Client: The target is an F5/8 type C domain-containing protein from Hexacorallia.

Target sequence: MFLIAACGPLGMEDRRIQDSQINSSSDWDGFHRAALARLHNEMSGGDKGAWSAKEKQIGEYLQIDLGQVTWITHAATQGRHEIDREINQWVMSYKLTYSDDGAEWKEYKEAGQTKVFSANRDRDSVVTNPLFPAIKSRYIRFLPLTWYKHISMRVEIYGCGL

Starting nanobody, numbered sequentially like the target: QVQLVESGGGLVQAGGSLRLSCAASGRTSNIYMYGWFRQAPGKEREFVAVVIVGFGFADYAHSVKGRFTISRDNAKNTVYLQMNSLKPEDTAVYYCAVADENSGGFDDAYWGQGTQVTVSS

Structure prediction before any mutation:
């Protein structure tokens, strides 16, 4: 018999994951930095409402360091928040990679094939994807594969035990 | 340097079917994905379907899921949109788009001229 661990969001939205734990392959500029990629973040001051990559290309990623090996059970994404609703940017699909040491990365697979996740089709709707099997790792990367207008995203990850 | 030619549009009764084709020519060796979009008069162009070459991944707008199927013939550089159970709200100009290698967005894509689909009630 095992005890069910407490499970839920891992701390993007509520900032238990610190800004220094959120990194990216590149940022459009300092107002589009990785740390703005928190689920439900809204543009404020000069800061924009999501992380945006420097380039619109395959290979860009958003990385989260959980600080310790953690079970990850779900991933959620949103597009870029924008007050005037004139800028429409979101990731439409992505894959995940994960690592224990930040150096050796594995692609997340289901039934032996890289899993491509359906993501967003508008700015603000949350799309949550289950991971079956769950990922046990310290680091996770979102790697956008398709997008509308630009690579811009907000995310949350869910799991058990921080 | 990719040219796209859509065909297969027309007038159809509600509940009917159409199959759209989009033939790509020119520099086709680096095509990463094919997409279908549509635009009704006075509305923004909206996403319909996408297929990513190499991943076996296809996806659809919620409004067409279960009724439309995107497929491709890689040997002919042609993508298809099979549209079943058509509704009057599917009336639009349908556009094919392709994005080349290392692009996952349609902003810098090559677009076809469009083909009209009209669904009468």
């Amino acid at each position: 018999m095992f005890l069910i661990a407490a499970c839920g969001p891992l701390g993007m939205e509520d900032r238990r994951i610190q800004d220094s734990q959120i990194n990216s392959s590149s940022d459009w500029d300092g107002f589009h930095r990785a740390a703005l990629a928190r689920l439900h973040n809204e543009m404020s001051g000069g800061d924009k409402g999501a992380w945006s990559a420097k380039e619109k290309q395959i290979g860009e990623y958003l990385q989260i360091d959980l600080g310790q090996v953690t079970w990850i059970t779900h991933a959620a994404t949103q597009g870029r928040h924008e007050i005037d609703r004139e800028i429409n940017q979101w990731v439409m699909s992505y894959k995940l990679t994960y690592s224990d040491d930040g150096a050796e990365w594995k692609e997340y697979k289901e039934a032996g094939q890289t899993k491509v996740f359906s993501a967003n089709r508008d700015r603000d709707s949350v799309v949550t994807n289950p991971l079956f099997p769950a990922i046990k790792s310290r680091y996770i990367r979102f790697l956008p594969l398709t997008w509308y207008k630009h690579i811009s995203m907000r995310v949350e990850i869910y799991g058990c035990g921080l | 340097q990719v040219q796209l030619v859509e065909s297969g549009g027309g007038l159809v009764q509600a509940g009917g079917s159409l199959r759209l084709s989009c033939a790509a020519s020119g520099r086709t060796s680096n095509i990463y994905m094919y997409g279908w979009f549509r635009q009704a008069p006075g509305k923004e162009r909206e996403f319909v379907a996408v297929v990513i070459v190499g991943f076996g991944f296809a996806d659809y707008a919620h409004s067409v899921k279960g009724r439309f199927t995107i497929s491709r013939d890689n040997a002919k550089n042609t993508v298809y949109l099979q549209m079943n159970s058509l509704k009057p709200e599917d009336t639009a100009v349908y556009y094919c788009a392709v994005a080349d290698e290392n692009s996952g967005g349609f902003d810098d894509a090559y677009w076809g001229q469009g083909t009209q689909v009209t669904v009468s009630s």

Consultant: All structures and binding effects discussed here are computed predictions, not measurements.

Client: Is the nanobody mutant with Y32K, F57H, S103W and G104T predicted to improve on the starting design?

Consultant: No, it is a large step backward. Originally, Y32 in CDR1 rests against target I58 and hydrogen-bonds to the backbone of target L145, while F57 in CDR2 covers target S93, V116 and S118. In CDR3, S103 grazes target W147, and G104 forms a backbone-to-backbone hydrogen bond with it. The mutant has no reliable modelled pose, and no single replacement can be blamed. The starting design remains the parent sequence, on which the next mutant is built.

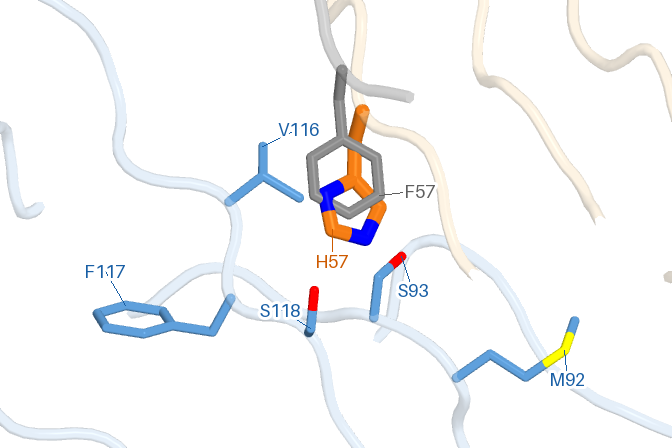
Binder replacement F57H, with the old side chain gray, the new one orange, and target M92, S93, V116, F117 and S118 blue. Throughout, dashed lines are the polar contacts of just the one model drawn; only those that persist from model to model count as bonds in the text.

Client: I'm worried F57L, N102Y, G104V and D108G might wreck binding. Should I be?

Consultant: Yes, binding is predicted to worsen greatly. Besides the binder's F57 and G104, this alters two other CDR3 residues: N102, which brushes target K56, Q57 and I58, and D108, which forms a salt bridge with target K56. Glycine cannot supply that charge, leucine lacks the aromatic ring, and valine restricts the backbone at 104. Any of these could matter, but there is no trustworthy pose to inspect.

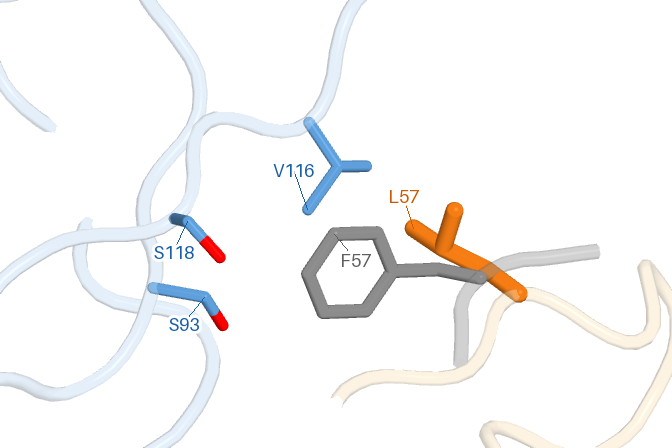
Binder replacement F57L, laid onto the earlier design's pose, with target S93, V116 and S118.

Client: We are deciding what to keep. Should the mutant with Y32R, F55M, F57S and G104D bind worse than the parent sequence?

Consultant: Yes, it is predicted to be far worse. In the parent sequence, F55 in CDR2 lies against V116 and L145, both hydrophobic target residues. This mutant removes that ring along with those of binder Y32 and F57, and puts a charge where G104 meets target W147. It cannot be placed with confidence. Lost aromatic packing is a plausible cause, though the effects cannot be separated.

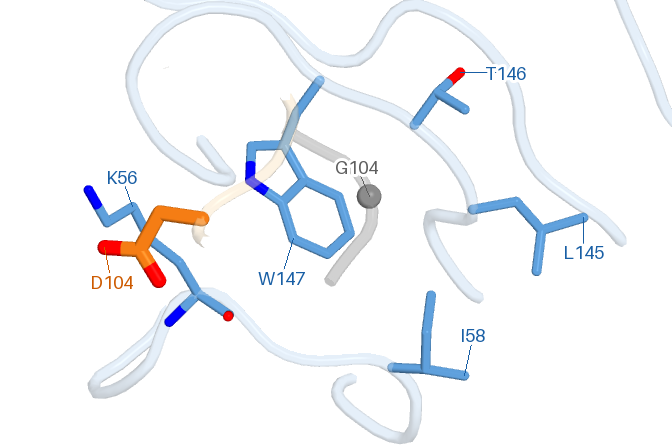
Binder replacement G104D, laid onto the earlier design's pose, with target K56, I58, L145, T146 and W147.

Client: Would V53P bind better or worse than the parent sequence?

Consultant: Far better, according to the prediction. This CDR2 position makes no lasting target contact as either valine or proline, so contacts do not explain the gain. Proline restricts the backbone and may steady the loop carrying binder I52, F55 and F57, but that is an inference. V53P joins the parent sequence.

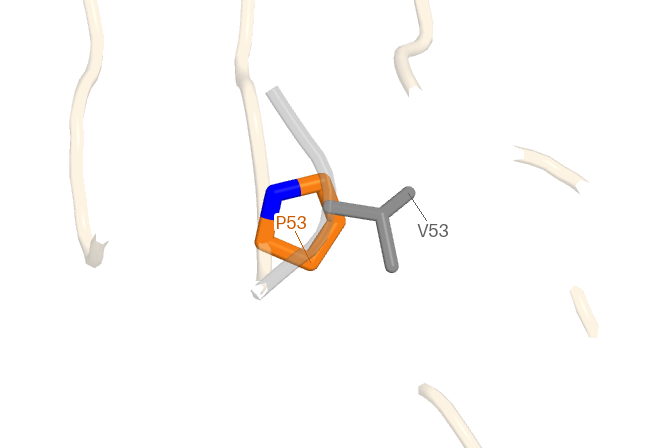
Binder replacement V53P, with no target residue close enough to be drawn.

Client: Tighter or looser binding after Y32V, M33Q, G104Q and D107Q?

Consultant: Looser in the prediction, and the nanobody sits differently. Before, binder Y32 meets target I58 and L145, its CDR1 neighbor M33 touches target T146, G104 bonds to target W147, and D107 in CDR3 forms a salt bridge with target K149. Afterward, V32 lies against target W71, while Q33 meets target F132 and hydrogen-bonds to the backbone of target A134. Binder Q104 has no stable partner, and Q107 only skims target P133. These new contacts apparently fail to make up for the old ones, so the mutant is dropped.

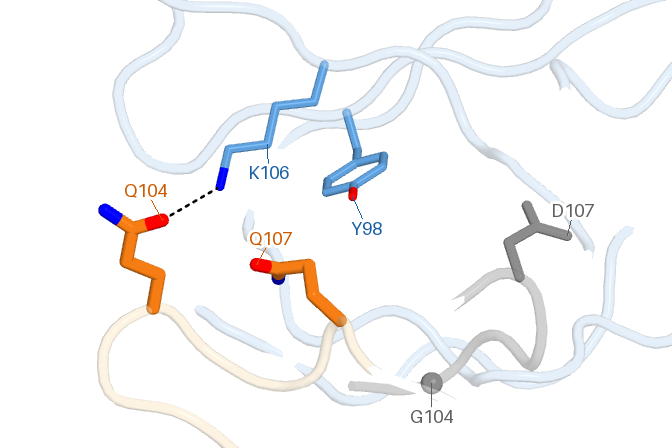
Binder replacements D107Q and G104Q, with the old binder laid onto the new pose and target Y98 and K106 drawn.

Client: Is A58T predicted to be an improvement on the parent sequence?

Consultant: No, it is roughly equal. Neither alanine nor threonine at this CDR2 position keeps in contact with the target, so the added hydroxyl and methyl groups seem to have nothing to engage. The parent sequence keeps A58.

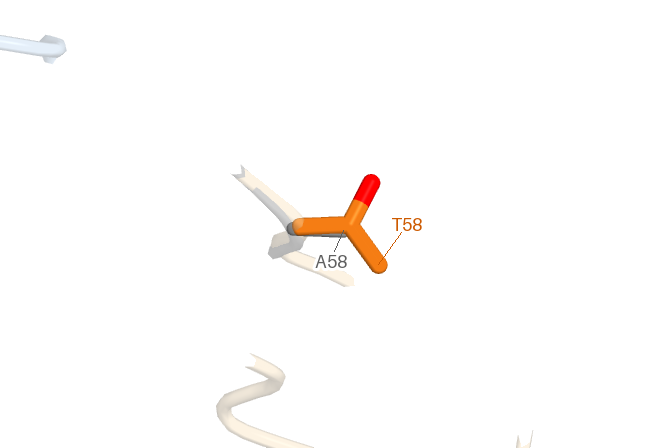
Binder replacement A58T, with no target residue near enough to show.

Client: Should I worry that G105R might ruin binding?

Consultant: Yes, predicted binding is much weaker. G105 in CDR3 makes only glancing contact with target W147, yet the arginine mutant has no dependable pose. The loop may need glycine's flexibility beside the backbone bond made by binder G104, or a long, positive side chain may fit poorly near target K56. G105 stays.

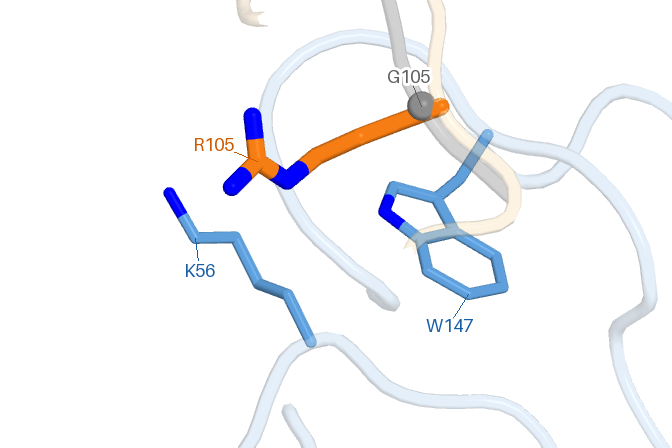
Binder replacement G105R, with target K56 and W147.

Client: Before we decide on D59Y, should it bind worse than the parent sequence?

Consultant: Yes, far worse by prediction. D59 in CDR2 hydrogen-bonds to target S118 and forms a salt bridge with target R121. Tyrosine removes the negative charge and adds bulk, and no convincing complex emerges. This target loop probably favors a small acidic partner, so D59 is retained.

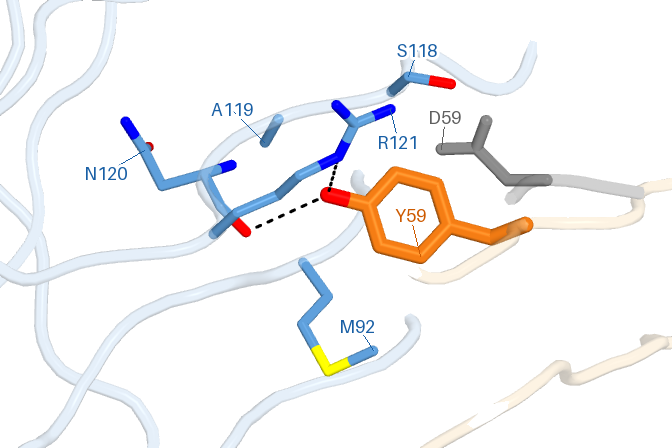
Binder replacement D59Y, with target M92, S118, A119, N120 and R121.

Client: Would Y32K alone bind better or worse than the parent sequence?

Consultant: It is expected to bind much worse. The binder's tyrosine offers both a ring against target I58 and a hydrogen bond to the backbone of target L145. With lysine, the pose becomes uncertain, suggesting that a flexible, charged chain suits this hydrophobic spot poorly. This replacement is damaging by itself, although that does not clear its companions in the first mutant.

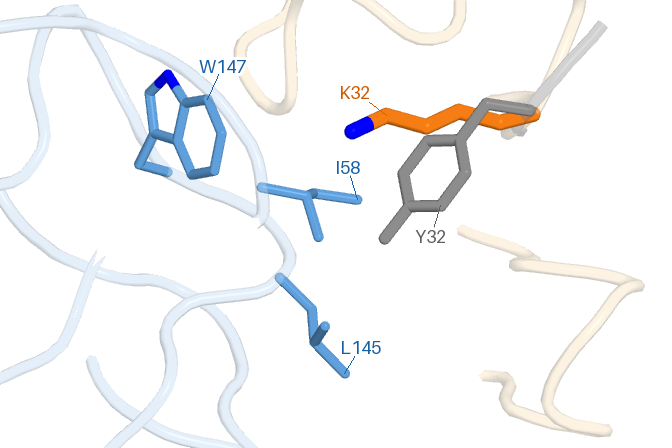
Binder replacement Y32K, with target I58, L145 and W147.

Client: Tighter or looser after T28I, I31T, Y32D and F55Y?

Consultant: Much looser, as modelled. T28 and I31 in CDR1 have no persistent target contacts, whereas binder F55 lies against target T114, V116 and L145. Y32D puts a short acid in place of the ring beside target I58, and the mutant has no reliable placement. Given Y32K, losing that ring is a reasonable suspect, but this mutant isolates none of its replacements. The parent sequence is unchanged.

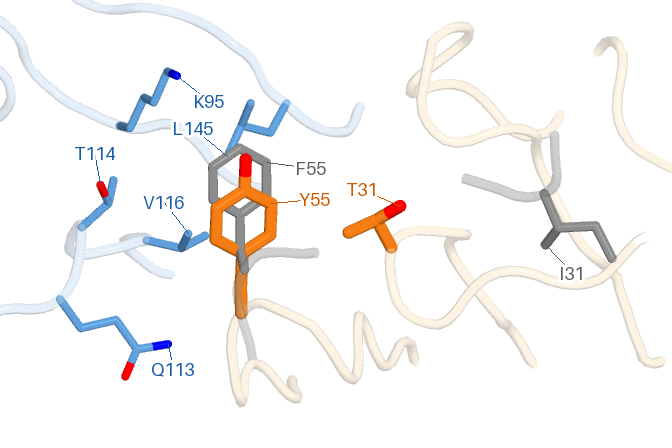
Binder replacements F55Y and I31T, with target K95, Q113, T114, V116 and L145.

Client: Does the prediction make F55I an improvement on the parent sequence?

Consultant: No, a major step backward. Binder F55 spans target T114, V116 and L145, and with isoleucine the nanobody cannot be positioned confidently. Both side chains are hydrophobic, so the patch seems to need the reach or flat face of an aromatic ring as well.

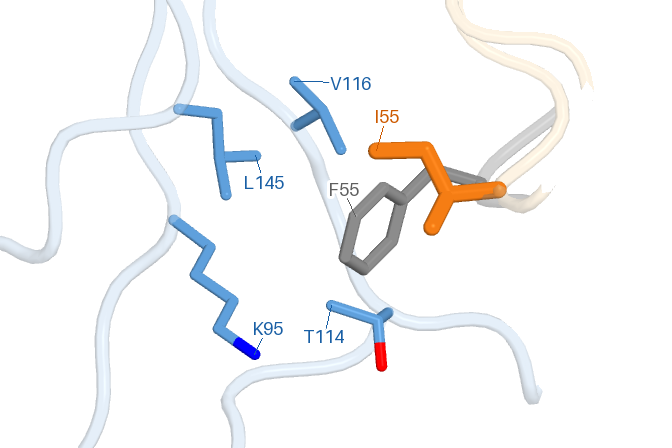
Binder replacement F55I, with target K95, T114, V116 and L145.

Client: I'm concerned D59S might spoil binding. Should I be?

Consultant: Yes, computed binding falls sharply. Serine is small and can hydrogen-bond, but it cannot reproduce the salt bridge from binder D59 to target R121. The pose is too uncertain to say whether the bond to target S118 survives. Since both a large and a small neutral residue fare badly here, lost charge is the likeliest shared cause.

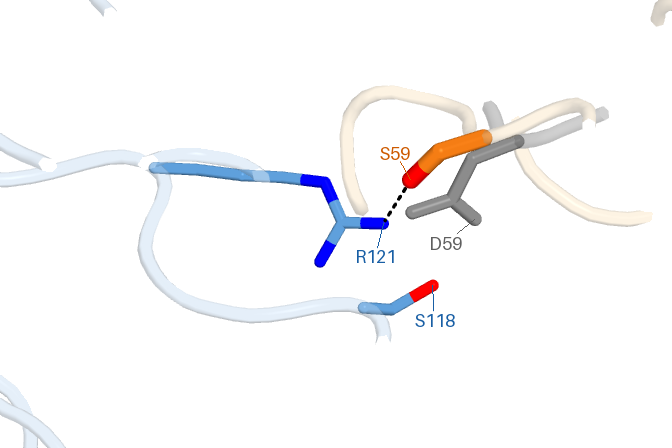
Binder replacement D59S, with target S118 and R121.

Client: For our choice of what to keep, should I52L bind worse than the parent sequence?

Consultant: No, it is predicted to bind better. I52 in CDR2 touches target T146, while leucine reaches both T146 and L145. Binder F57 also gains contact with target S118. Moving the side chain's branch farther from the backbone seems to fit this target strand better without adding size. I52L joins V53P in the parent sequence.

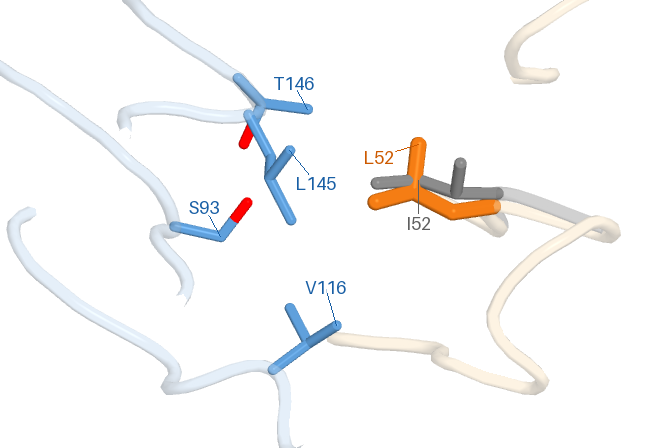
Binder replacement I52L, with target S93, V116, L145 and T146.

Client: Would A99R bind better or worse than the parent sequence?

Consultant: Worse, in the prediction. Neither residue at this CDR3 position contacts the target consistently, and binder F106 even gains contact with target M92, so the contacts do not account for the loss. A bulky, charged arginine might disturb the loop's own packing. A99 stays.

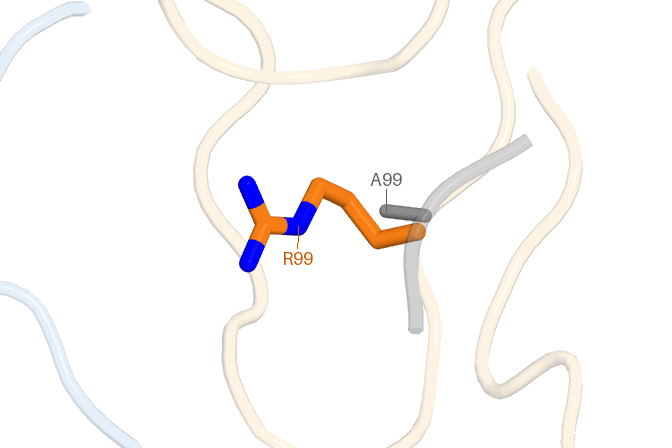
Binder replacement A99R, with no target residue within drawing range.

Client: Tighter or looser binding after D107E?

Consultant: Neither, really; predicted binding is about the same. Binder D107 forms salt bridges with target K56 and K149 and also leans against K149. The longer glutamate keeps that packing but loses both bridges, suggesting that they contribute little here. The parent sequence keeps D107.

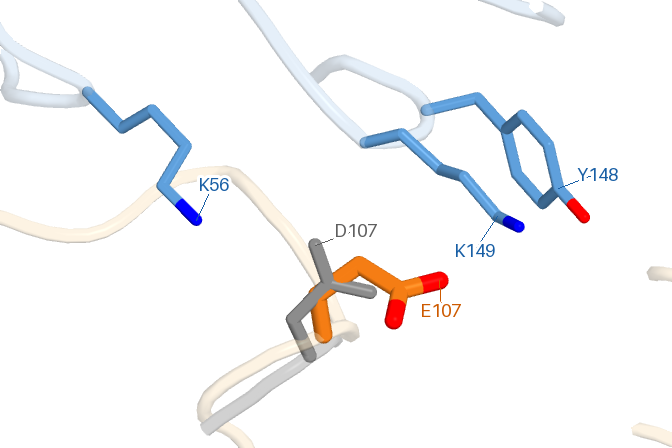
Binder replacement D107E, with target K56, Y148 and K149.

Client: Is the mutant with F55Y, F57Y, N102R and S103N predicted to improve on the parent sequence?

Consultant: Yes, it is an improvement. Binder Y55 keeps the ring's contacts with target T114, V116 and L145 and adds a hydrogen bond to target K95. Y57 still covers target S93 and V116 but loses F117 and S118.

In CDR3, R102 turns a light touch into a backbone-to-backbone hydrogen bond with target I58. N103 brushes target K56, I58 and W147, where serine grazes only W147, and binder D108 gains a salt bridge with target K56. Adding polar bonds while keeping the rings may explain the gain, but no replacement earns individual credit. All four are kept.

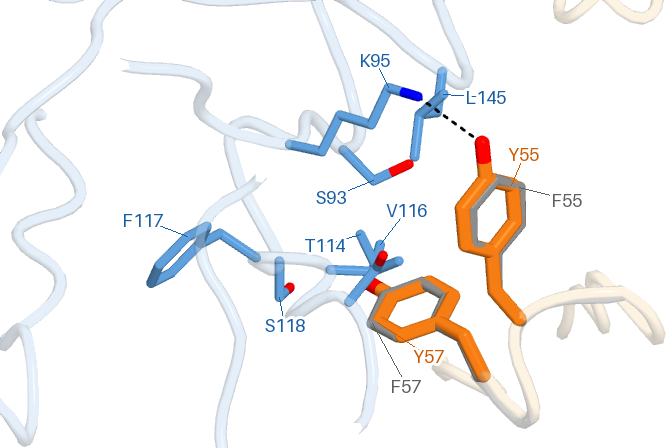
Binder replacements F57Y and F55Y, with target S93, K95, T114, V116, F117, S118 and L145.

Client: Which design is best overall?

Consultant: The one carrying I52L, V53P, F55Y, F57Y, N102R and S103N. It is predicted to bind far better than the start, with a confidently modelled interface.

Final sequence: QVQLVESGGGLVQAGGSLRLSCAASGRTSNIYMYGWFRQAPGKEREFVAVVLPGYGYADYAHSVKGRFTISRDNAKNTVYLQMNSLKPEDTAVYYCAVADERNGGFDDAYWGQGTQVTVSS

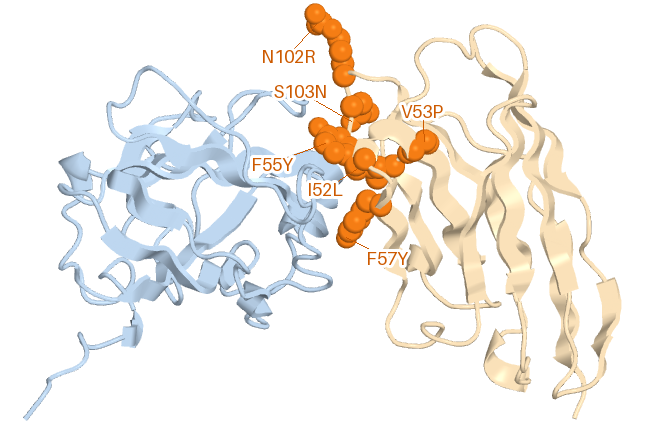
The whole final complex, with the target pale blue, the binder pale orange, and side chains that differ from the start as orange spheres.

Client: What does this target want from a binder?

Consultant: The predictions favor aromatic rings at binder positions 32, 55 and 57, covering target I58, L145, V116 and S93, with tyrosine at 55 also reaching target K95. They favor leucine at 52 against target L145 and T146, proline at 53 despite its lack of contact, and aspartate at 59 for target S118 and R121. Framework F47 rests on target M92 and R121, though alternatives are untested.

In CDR3, the favored design makes backbone bonds from 102 and G104 to target I58 and W147, keeps glycine at 105, and offers acids at 107 and 108 to target K149 and K56. Either acid serves at 107. The predictions argue against removing the rings, neutralizing 59, or putting arginine at 99 or 105. Keeping G104 is also prudent, although its replacements appear only alongside others.